The starting design is a nanobody modelled against a largely helical face of a YfiR family protein from Bacteroidota. Computation, not measurement, supplies every structure here and every verdict on whether a change strengthens, weakens or maintains binding.

Target sequence: MTLKNKYIILLLYLLFANALQAQVSEYNHKAAFIERFTRFIEWPNSIERDTFKLAVIGKTPLKATLSELFIDLKIKGHNVELIYTNNLNDLTKVNLIFISKSEKKRINEILAFTDKYPILTIGDSKGFCDKGVHINMYVDDNYIRYEINQDAIEKSDLKVSSQLLSSAKIIKSND

Starting nanobody, numbered sequentially rather than by an antibody scheme: QVQLQESGGGLVQAGGSLRLSCAASGNPFGILIMGWYRQAPGKEREFVAAILVDGDTQYADSVKGRFTISRDNAKNTVYLQMNSLKPEDTAVYYCASLLVRYWGQGTQVTVSS

Predicted structure:
């Protein structure tokens, strides 16, 4: 292998490593934003349990990042129990559900279930708030931004702070 | 890559105070949630305090009211002000990036009775 070929192989490896690092950075930010959102949401009185239950439905790099973050950090003063499942029956008592874009085809089924309970729904896929997901994160020019379907949050007996609303793109559901 | 450099450890009498510093550099996502952990001899490393880039804080119950975490985003530096120190606070204190689980080399704090 010539020296030129070794240089080319090293350059391609560095480009691949850069792309991987950018993906990790995005999901680290999304995990931090999920924690931040919870500060601006009030669950009904009966929900102050011993643990805050956070579920992740579908395939996402976010699972690893959330696992690391919530080893030691709390939500609403509670330890965080992470639930990684694709089974809706596991979700009857959770406080928050992250819905991966892999679940696009199931979104109506998932929301028909979660709308029965005071469960905060968060996604990161275009169109989720139009379907009734409460909060949808997206990347705009290296910043995490978010859409909120305020009517959907309030139908779930959740209260959202005006601070969170003031920075959001407000979305109405497609009925 | 996050790089973390702790300073400010030492020997102090019970009831005294110390201020630890942690200079952070590198990947900005790695400094988004910063904190302090400690490890006493023969024990597991335990969480002490965390601070987000926006200044929100969390504390372990054992240090609440005595320790204060703060950050200077312009200097990328995190501080741990430790007051009313007890012999039980004796440990190696590690600066950490919580999202990527990097720890510094640590700084020894010894509280004599």
């Amino acid at each position: 292998m010539t020296l030129k070929n070794k240089y080319i192989i090293l350059l391609l490896y560095l480009l691949f490593a850069n792309a991987l690092q950018a993906q990790v950075s995005e999901y680290n930010h999304k995990a931090a934003f999920i924690e931040r959102f919870t500060r601006f949401i009030e669950w009904p009185n009966s929900i102050e349990r011993d643990t805050f239950k956070l579920a992740v439905i579908g395939k996402t790099p976010l699972k690893a990042t959330l696992s690391e973050l919530f080893i030691d950090l709390k939500i609403k003063g509670h330890n965080v129990e992470l639930i990684y499942t694709n089974n809706l029956n596991d979700l009857t008592k959770v406080n928050l559900i992250f819905i991966s874009k892999s679940e696009k085809k199931r979104i109506n089924e998932i929301l028909a279930f979660t709308d029965k309970y005071p469960i905060l729904t968060i996604g990161d896929s275009k169109g989720f708030c139009d379907k009734g997901v409460h909060i949808n994160m997206y990347v705009d020019d290296n910043y995490i931004r978010y859409e909120i379907n305020q009517d959907a949050i309030e139908k779930s007996d959740l209260k959202v702070s005006s601070q969170l609303l003031s920075s959001a793109k407000i979305i109405k559901s497609n009925d | 890559q996050v790089q973390l450099q702790e300073s400010g450890g030492g020997l102090v009498q019970a009831g005294g105070s110390l201020r630890l510093s942690c200079a952070a550099s590198g990947n900005p996502f790695g400094i988004l949630i910063m904190g302090w952990y400690r490890q006493a001899p023969g024990k597991e490393r335990e969480f002490v305090a965390a601070i987000l880039v926006d200044g929100d804080t969390q504390y372990a119950d054992s240090v609440k009211g005595r320790f204060t975490i703060s950050r200077d985003n312009a200097k990328n530096t995190v501080y741990l002000q430790m007051n009313s120190l007890k012999p039980e606070d004796t440990a190696v204190y590690y600066c950490a990036s919580l999202l990527v689980r990097y720890w510094g080399q640590g700084t020894q704090v010894t509280v004599s009775s």

In CDR1, Phe29 rests against the target's Ser25 and His29, Leu32 against its His29, and Ile33 against its Ala32 and Leu69. In CDR2, Asp54 forms salt bridges with target Arg36 and Arg39, Asp56 shares that Arg39, and Gln58 meets target Leu73 and Lys74. In CDR3, Leu98 touches target Leu73, Leu99 lies on target Asn28 and Leu69, and Arg101 pairs with target Glu68 and Asp72. From the framework, Tyr37 hydrogen-bonds to target Asp72, and Phe47 covers target Asp72 and Leu73.

## Trial 1

Q: Ile33 contacts target Ala32 and Leu69. Gln58 lies against target Leu73 and Lys74, hydrogen-bonding to the lysine's backbone. What do Ile33Ala and Gln58Glu do?

A: The predicted effect is negative, and the variant cannot be placed reliably. Alanine may leave a hydrophobic gap, while glutamate lacks glutamine's hydrogen-bond donor. Either could be responsible.

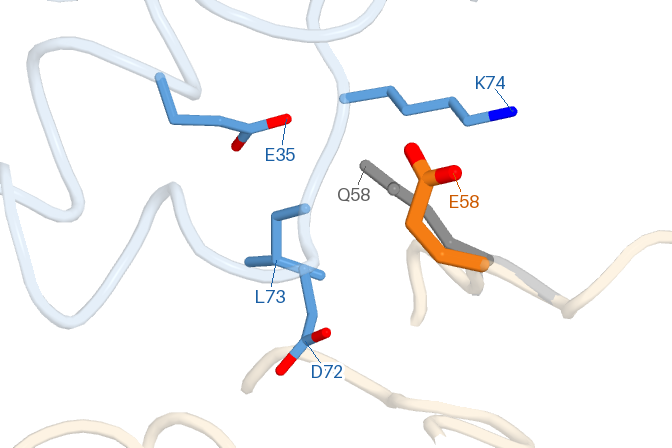
Gln58Glu is overlaid on the earlier pose, with the old side chain gray, the new one orange, and target Glu35, Asp72, Leu73 and Lys74 blue. In every panel, a dashed line is a polar contact in that particular model; the discussion ignores those that don't recur across predictions.

## Trial 2

Q: Gln58 holds the target's Lys74 backbone, while Arg101 bridges to target Glu68 and Asp72 and touches Ile71. How do Gln58Phe and Arg101His fare?

A: Their predicted effect is negative, with no dependable binding geometry. Phenylalanine cannot make the side-chain hydrogen bond, and histidine, short and mostly neutral, probably cannot sustain the salt bridges.

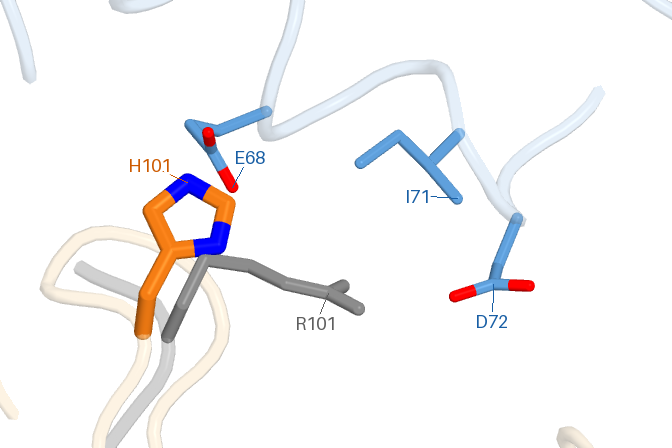
Arg101His is overlaid on the earlier pose beside target Glu68, Ile71 and Asp72.

## Trial 3

Q: Leu52 only grazes target Glu35 and Arg39, and Val100 just reaches target Asn28. What follows from Leu52Ile with Val100Phe?

A: The prediction is negative, and the nanobody's placement is uncertain. Such faint original contacts do not explain the loss, though altered branching or added bulk could disturb the loops.

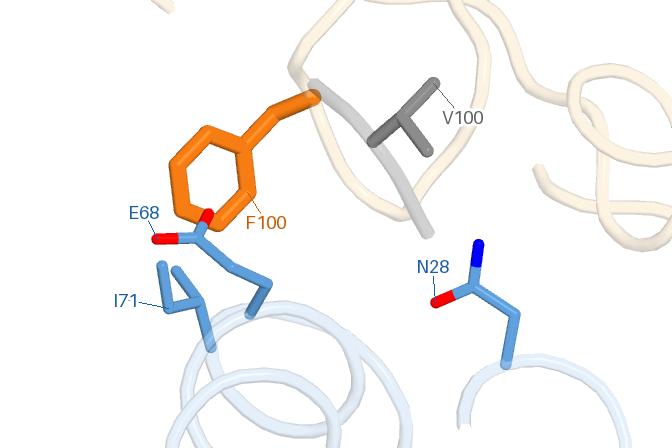
Val100Phe is superimposed on the earlier pose near target Asn28, Glu68 and Ile71.

## Trial 4

Q: Leu98 makes a hydrophobic contact with target Leu73. What happens with Leu98Pro alone?

A: It has a negative predicted effect, and no convincing complex emerges. Proline shortens the side chain's reach and constrains the backbone, so it may both lose the contact and reshape CDR3.

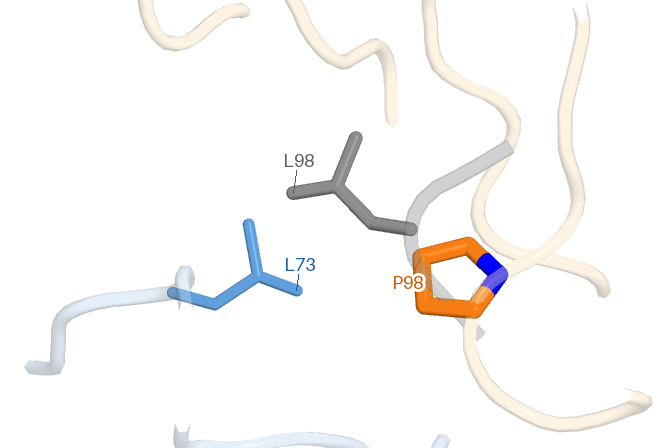
Leu98Pro is shown with target Leu73.

## Trial 5

Q: Asn27 in CDR1 brushes target Gln21, and Gln58 sits on the target's Leu73 and Lys74. What about Asn27Asp with Gln58Ile?

A: Here the predicted effect is negative, and the new contacts are unresolved. Isoleucine, like glutamate and phenylalanine, cannot donate a side-chain hydrogen bond. That suggests a role for the Gln58 amide, although none of these trials changes it alone.

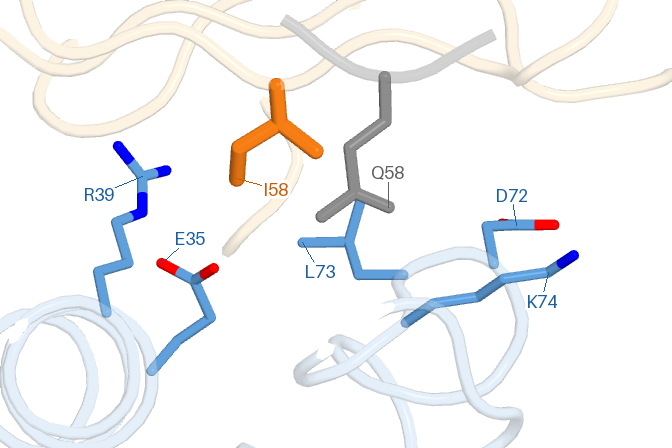
Gln58Ile appears among target Glu35, Arg39, Asp72, Leu73 and Lys74.

## Trial 6

Q: Leu98 leans on target Leu73, and Arg101 pairs with target Glu68 and Asp72. How does the design respond to Leu98Trp and Arg101Lys?

A: The computed effect is negative, leaving no trustworthy pose. Tryptophan may be too bulky, and lysine keeps the charge but lacks arginine's broad guanidinium group, which can span two carboxylates.

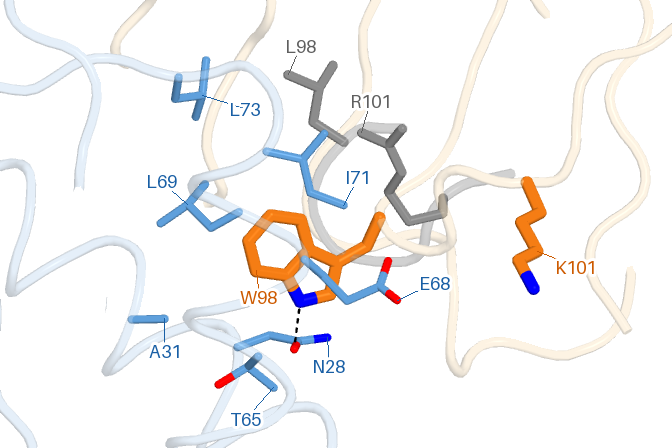
Leu98Trp and Arg101Lys are drawn with target residues including Glu68, Leu69, Ile71 and Leu73.

## Trial 7

Q: With Leu98 against target Leu73 and Val100 skimming target Asn28, what comes of Leu98Asn and Val100Glu?

A: The pair has a negative predicted effect and no settled orientation. Asparagine is probably a poor partner for a leucine, and glutamate may be repelled by the target's nearby acids.

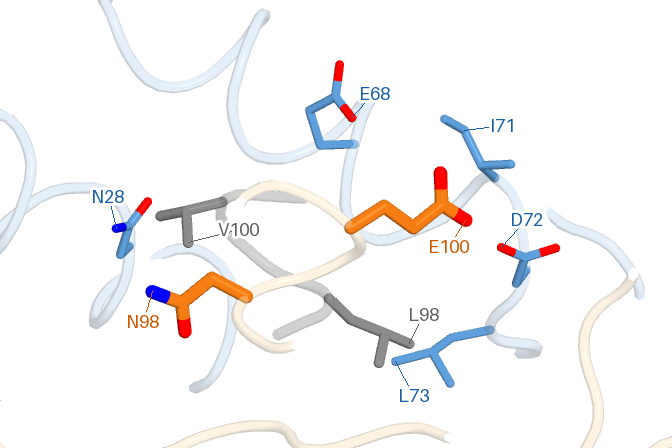
Leu98Asn and Val100Glu are overlaid on the earlier pose near target Asn28, Glu68, Asp72 and Leu73.

## Trial 8

Q: Take the same residues, Leu98 on target Leu73 and Val100 at the edge of target Asn28. What do Leu98Ser and Val100Phe bring?

A: A negative predicted effect, without a reliable pose, so the starting design remains the running best. Serine presumably gives up the hydrophobic contact, but Val100Phe, also present in trial 3, may contribute.

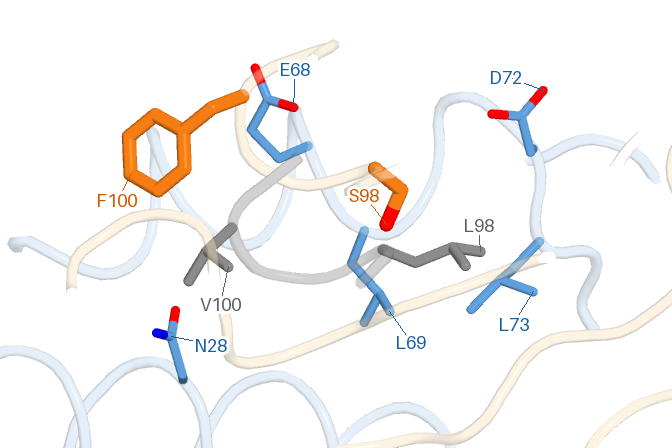
Leu98Ser and Val100Phe appear with target Asn28, Glu68, Leu69, Asp72 and Leu73.

## Trial 9

Q: Asn27 lightly touches target Gln21, as Leu52 does target Glu35 and Arg39. What is the effect of Asn27Leu with Leu52Ile?

A: The predicted effect is positive, and both mutations enter the running best. Leu27 finds no lasting partner, but Ile52 settles against target Ala32 and Leu73. The Pro28 backbone gains a hydrogen bond to target Gln21, and Phe29 reaches target Val24. These gains may outweigh Asp56 approaching the like-charged target Glu35 and Arg101 losing its packing against target Glu68. Since Leu52Ile also features in trial 3, its partner mutation seems to matter.

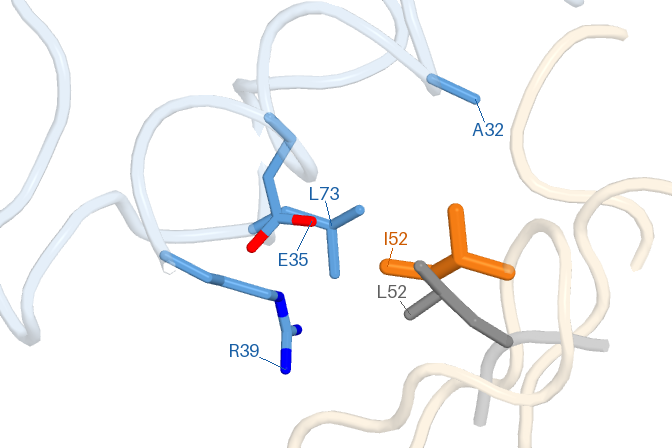
Leu52Ile is shown among target Ala32, Glu35, Arg39 and Leu73.

## Trial 10

Q: Arg101 now hydrogen-bonds to the target's Glu68 backbone, besides bridging to Glu68 and Asp72 and touching Ile71. What does Arg101Tyr do?

A: The predicted effect is strongly negative, and the binding geometry becomes uncertain. This lone mutation shows the importance of Arg101, most likely because a neutral ring cannot replace its salt bridges.

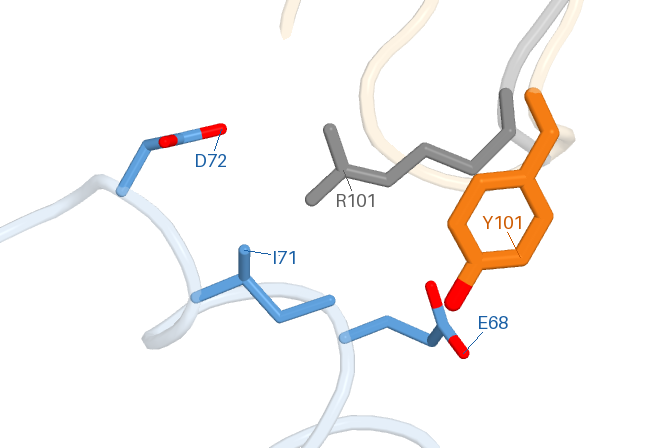
Arg101Tyr is superimposed on the earlier pose beside target Glu68, Ile71 and Asp72.

## Trial 11

Q: Pro28 bonds through its backbone to target Gln21, and Ile52 contacts target Ala32 and Leu73. Where do Pro28Thr and Ile52Gln lead?

A: They lead to a large negative predicted effect, with no credible placement. Threonine may loosen CDR1, while glutamine would put a polar group against nonpolar partners. Their shares cannot be separated.

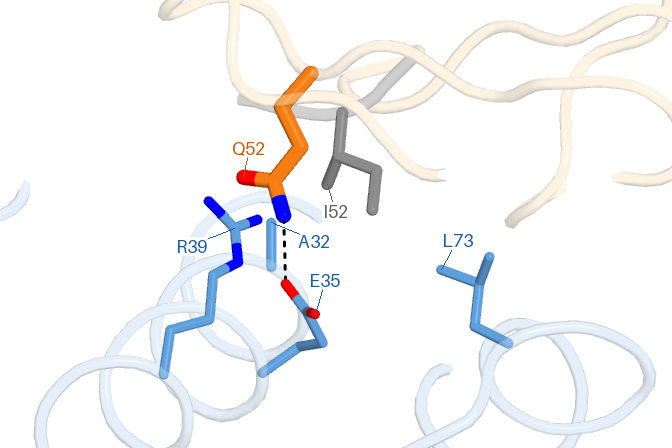
Ile52Gln is drawn with target Ala32, Glu35, Arg39 and Leu73.

## Trial 12

Q: Phe29 lies across target Gln21, Val24 and Ser25, and Leu98 meets target Leu73. How do Phe29Leu and Leu98Tyr compare with the running best?

A: The prediction is sharply negative, and the interface is unresolved. Every replacement of Leu98 accompanies a loss, suggesting that leucine's size and shape suit this spot, though Phe29Leu could share the blame.

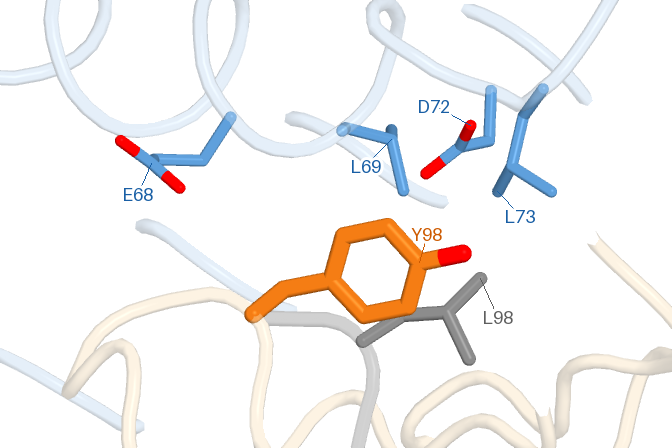
Leu98Tyr appears beside target Glu68, Leu69, Asp72 and Leu73.

## Trial 13

Q: The Pro28 backbone engages target Gln21, and Arg101 engages target Glu68, Ile71 and Asp72. What happens with Pro28Lys and Arg101His?

A: Their predicted effect is strongly negative, with no well-defined complex. As in trial 2, histidine probably forfeits the salt bridges, and removing the proline may add a cost.

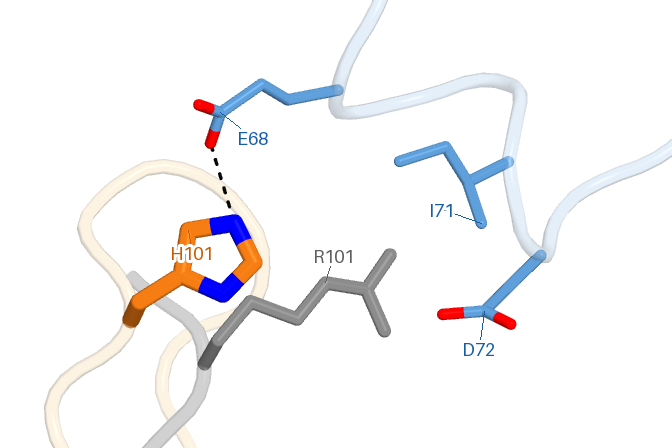
Arg101His is shown with target Glu68, Ile71 and Asp72.

## Trial 14

Q: The Phe29 ring covers target Gln21, Val24 and Ser25. What results from Phe29Ser?

A: The predicted effect is positive, and Ser29 joins the running best. It hydrogen-bonds to target Asn28. Elsewhere, Arg101 regains its packing against target Glu68 but loses the bond to that residue's backbone. This largely polar stretch of helix seems to suit a small hydrogen-bonding side chain better than a large hydrophobic one.

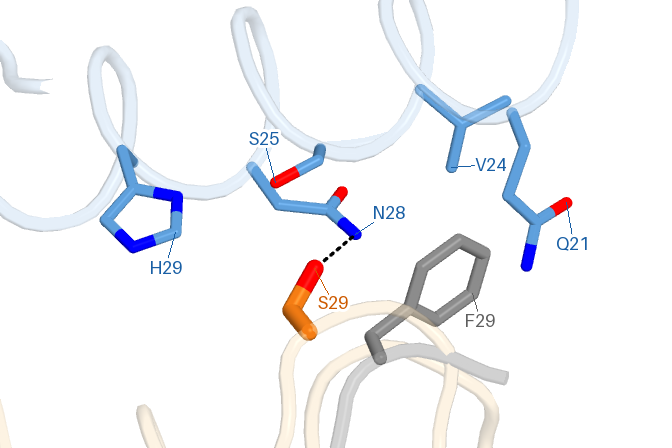
Phe29Ser is drawn with target Gln21, Val24, Ser25, Asn28 and His29.

## Trial 15

Q: Leu27 has no persistent contact. Asp56 forms salt bridges with target Arg36 and Arg39 and lies near target Glu35. What do Leu27Asn and Asp56Gln do?

A: The computed effect is positive, and both are carried forward. The restored Asn27 grazes target Gln21 and Val24, and Gln56 rests on target Arg39. Asp54 gains a salt bridge to that arginine, while Ser29 and Gln58 gain packing against target Ser25 and Lys74, respectively. Val53 loses packing against target Ala32 and Arg36, as does Asp54 against the latter. Relief of repulsion from target Glu35 is a plausible reason, but neither mutation is tested alone.

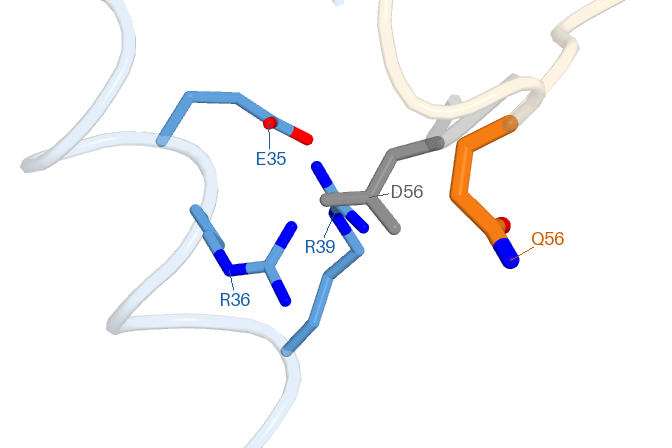
Asp56Gln appears with target Glu35, Arg36 and Arg39.

## Trial 16

Q: Asp54 pairs with target Arg39, and Arg101 with target Glu68 and Asp72. How do Asp54Asn and Arg101Lys fare?

A: The predicted effect is negative and large, so neither is kept. Asn54 lies against target Arg36, and Lys101 makes no consistent contact. Phe47 and Ile52 gain contact with target Leu73, and Gln58 hydrogen-bonds to target Glu35, but these apparently cannot offset losing salt bridges at both sites.

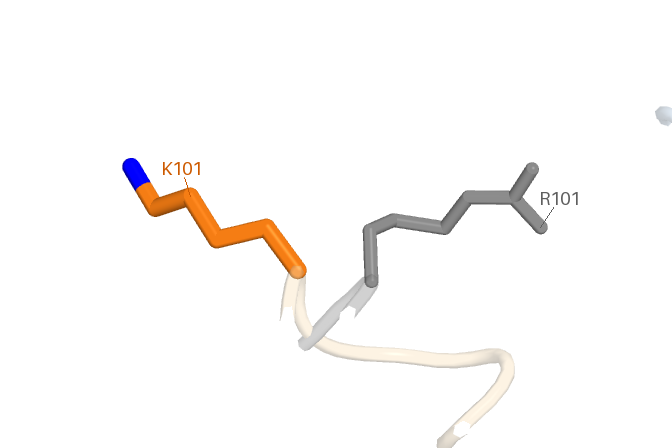
Arg101Lys is shown with the old binder laid onto the new pose and no target residue near enough to draw.

## Trial 17

Q: Ile52 now only brushes target Glu35 and Arg39, and Gly55, also in CDR2, has no stable contact. What follows from Ile52Leu and Gly55Asp?

A: A positive predicted effect makes this the running best. Leu52 fits against target Glu35 and Leu73, while Asp55 finds no regular partner. Val53 gains contact with target Arg36 and a backbone hydrogen bond to target Arg39, and Phe47 meets target Leu73. Asp54 loses its bridge to target Arg39, and Gln58 its contact with target Leu73. CDR2 may be better seated overall, though neither mutation can be credited alone.

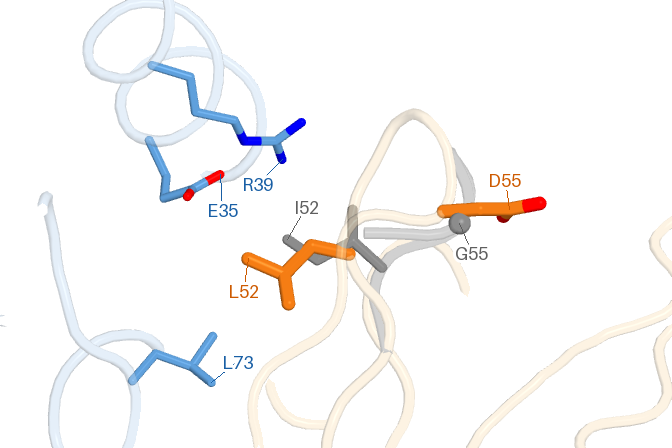
Ile52Leu and Gly55Asp are drawn with target Glu35, Arg39 and Leu73.

## What the target wants

The best design overall comes from trial 17: QVQLQESGGGLVQAGGSLRLSCAASGNPSGILIMGWYRQAPGKEREFVAAILVDDQTQYADSVKGRFTISRDNAKNTVYLQMNSLKPEDTAVYYCASLLVRYWGQGTQVTVSS

It is predicted to bind far better than the start, with a confidently modelled interface. Positions 27 and 52 have reverted, leaving Phe29Ser, Gly55Asp and Asp56Gln as the net mutations.

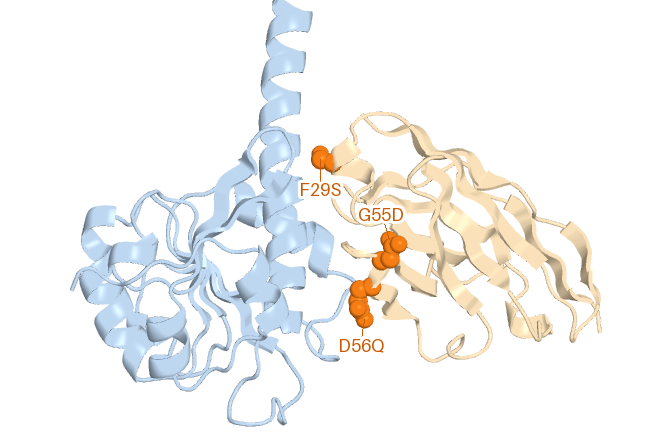
The final complex shows the target in pale blue and the binder in pale orange, with side chains that differ from the start as orange spheres.

The predictions favor arginine at binder position 101, facing target Glu68 and Asp72, and leucine at 98, against target Leu73. They favor a small hydrogen-bonding residue, serine, at 29, beside target Asn28.

In CDR2, where the evidence comes from paired mutations, they favor an aliphatic residue at 52, aspartate at 54 (finally bridging to target Arg36), neutral glutamine at 56 against target Arg39, and glutamine at 58 for the target's Lys74 backbone. Ile33 also appears worth keeping. The binder's Leu32, Tyr37, Phe47, Val53 and Leu99 support the modelled interface, but their alternatives are untested.

The predictions discourage replacing Arg101, even with lysine, and putting proline, polar or aromatic residues at 98. More tentatively, they disfavor phenylalanine or glutamate at 100, removing Pro28, a polar residue at 52, and an acid at 56 close to the target's Glu35.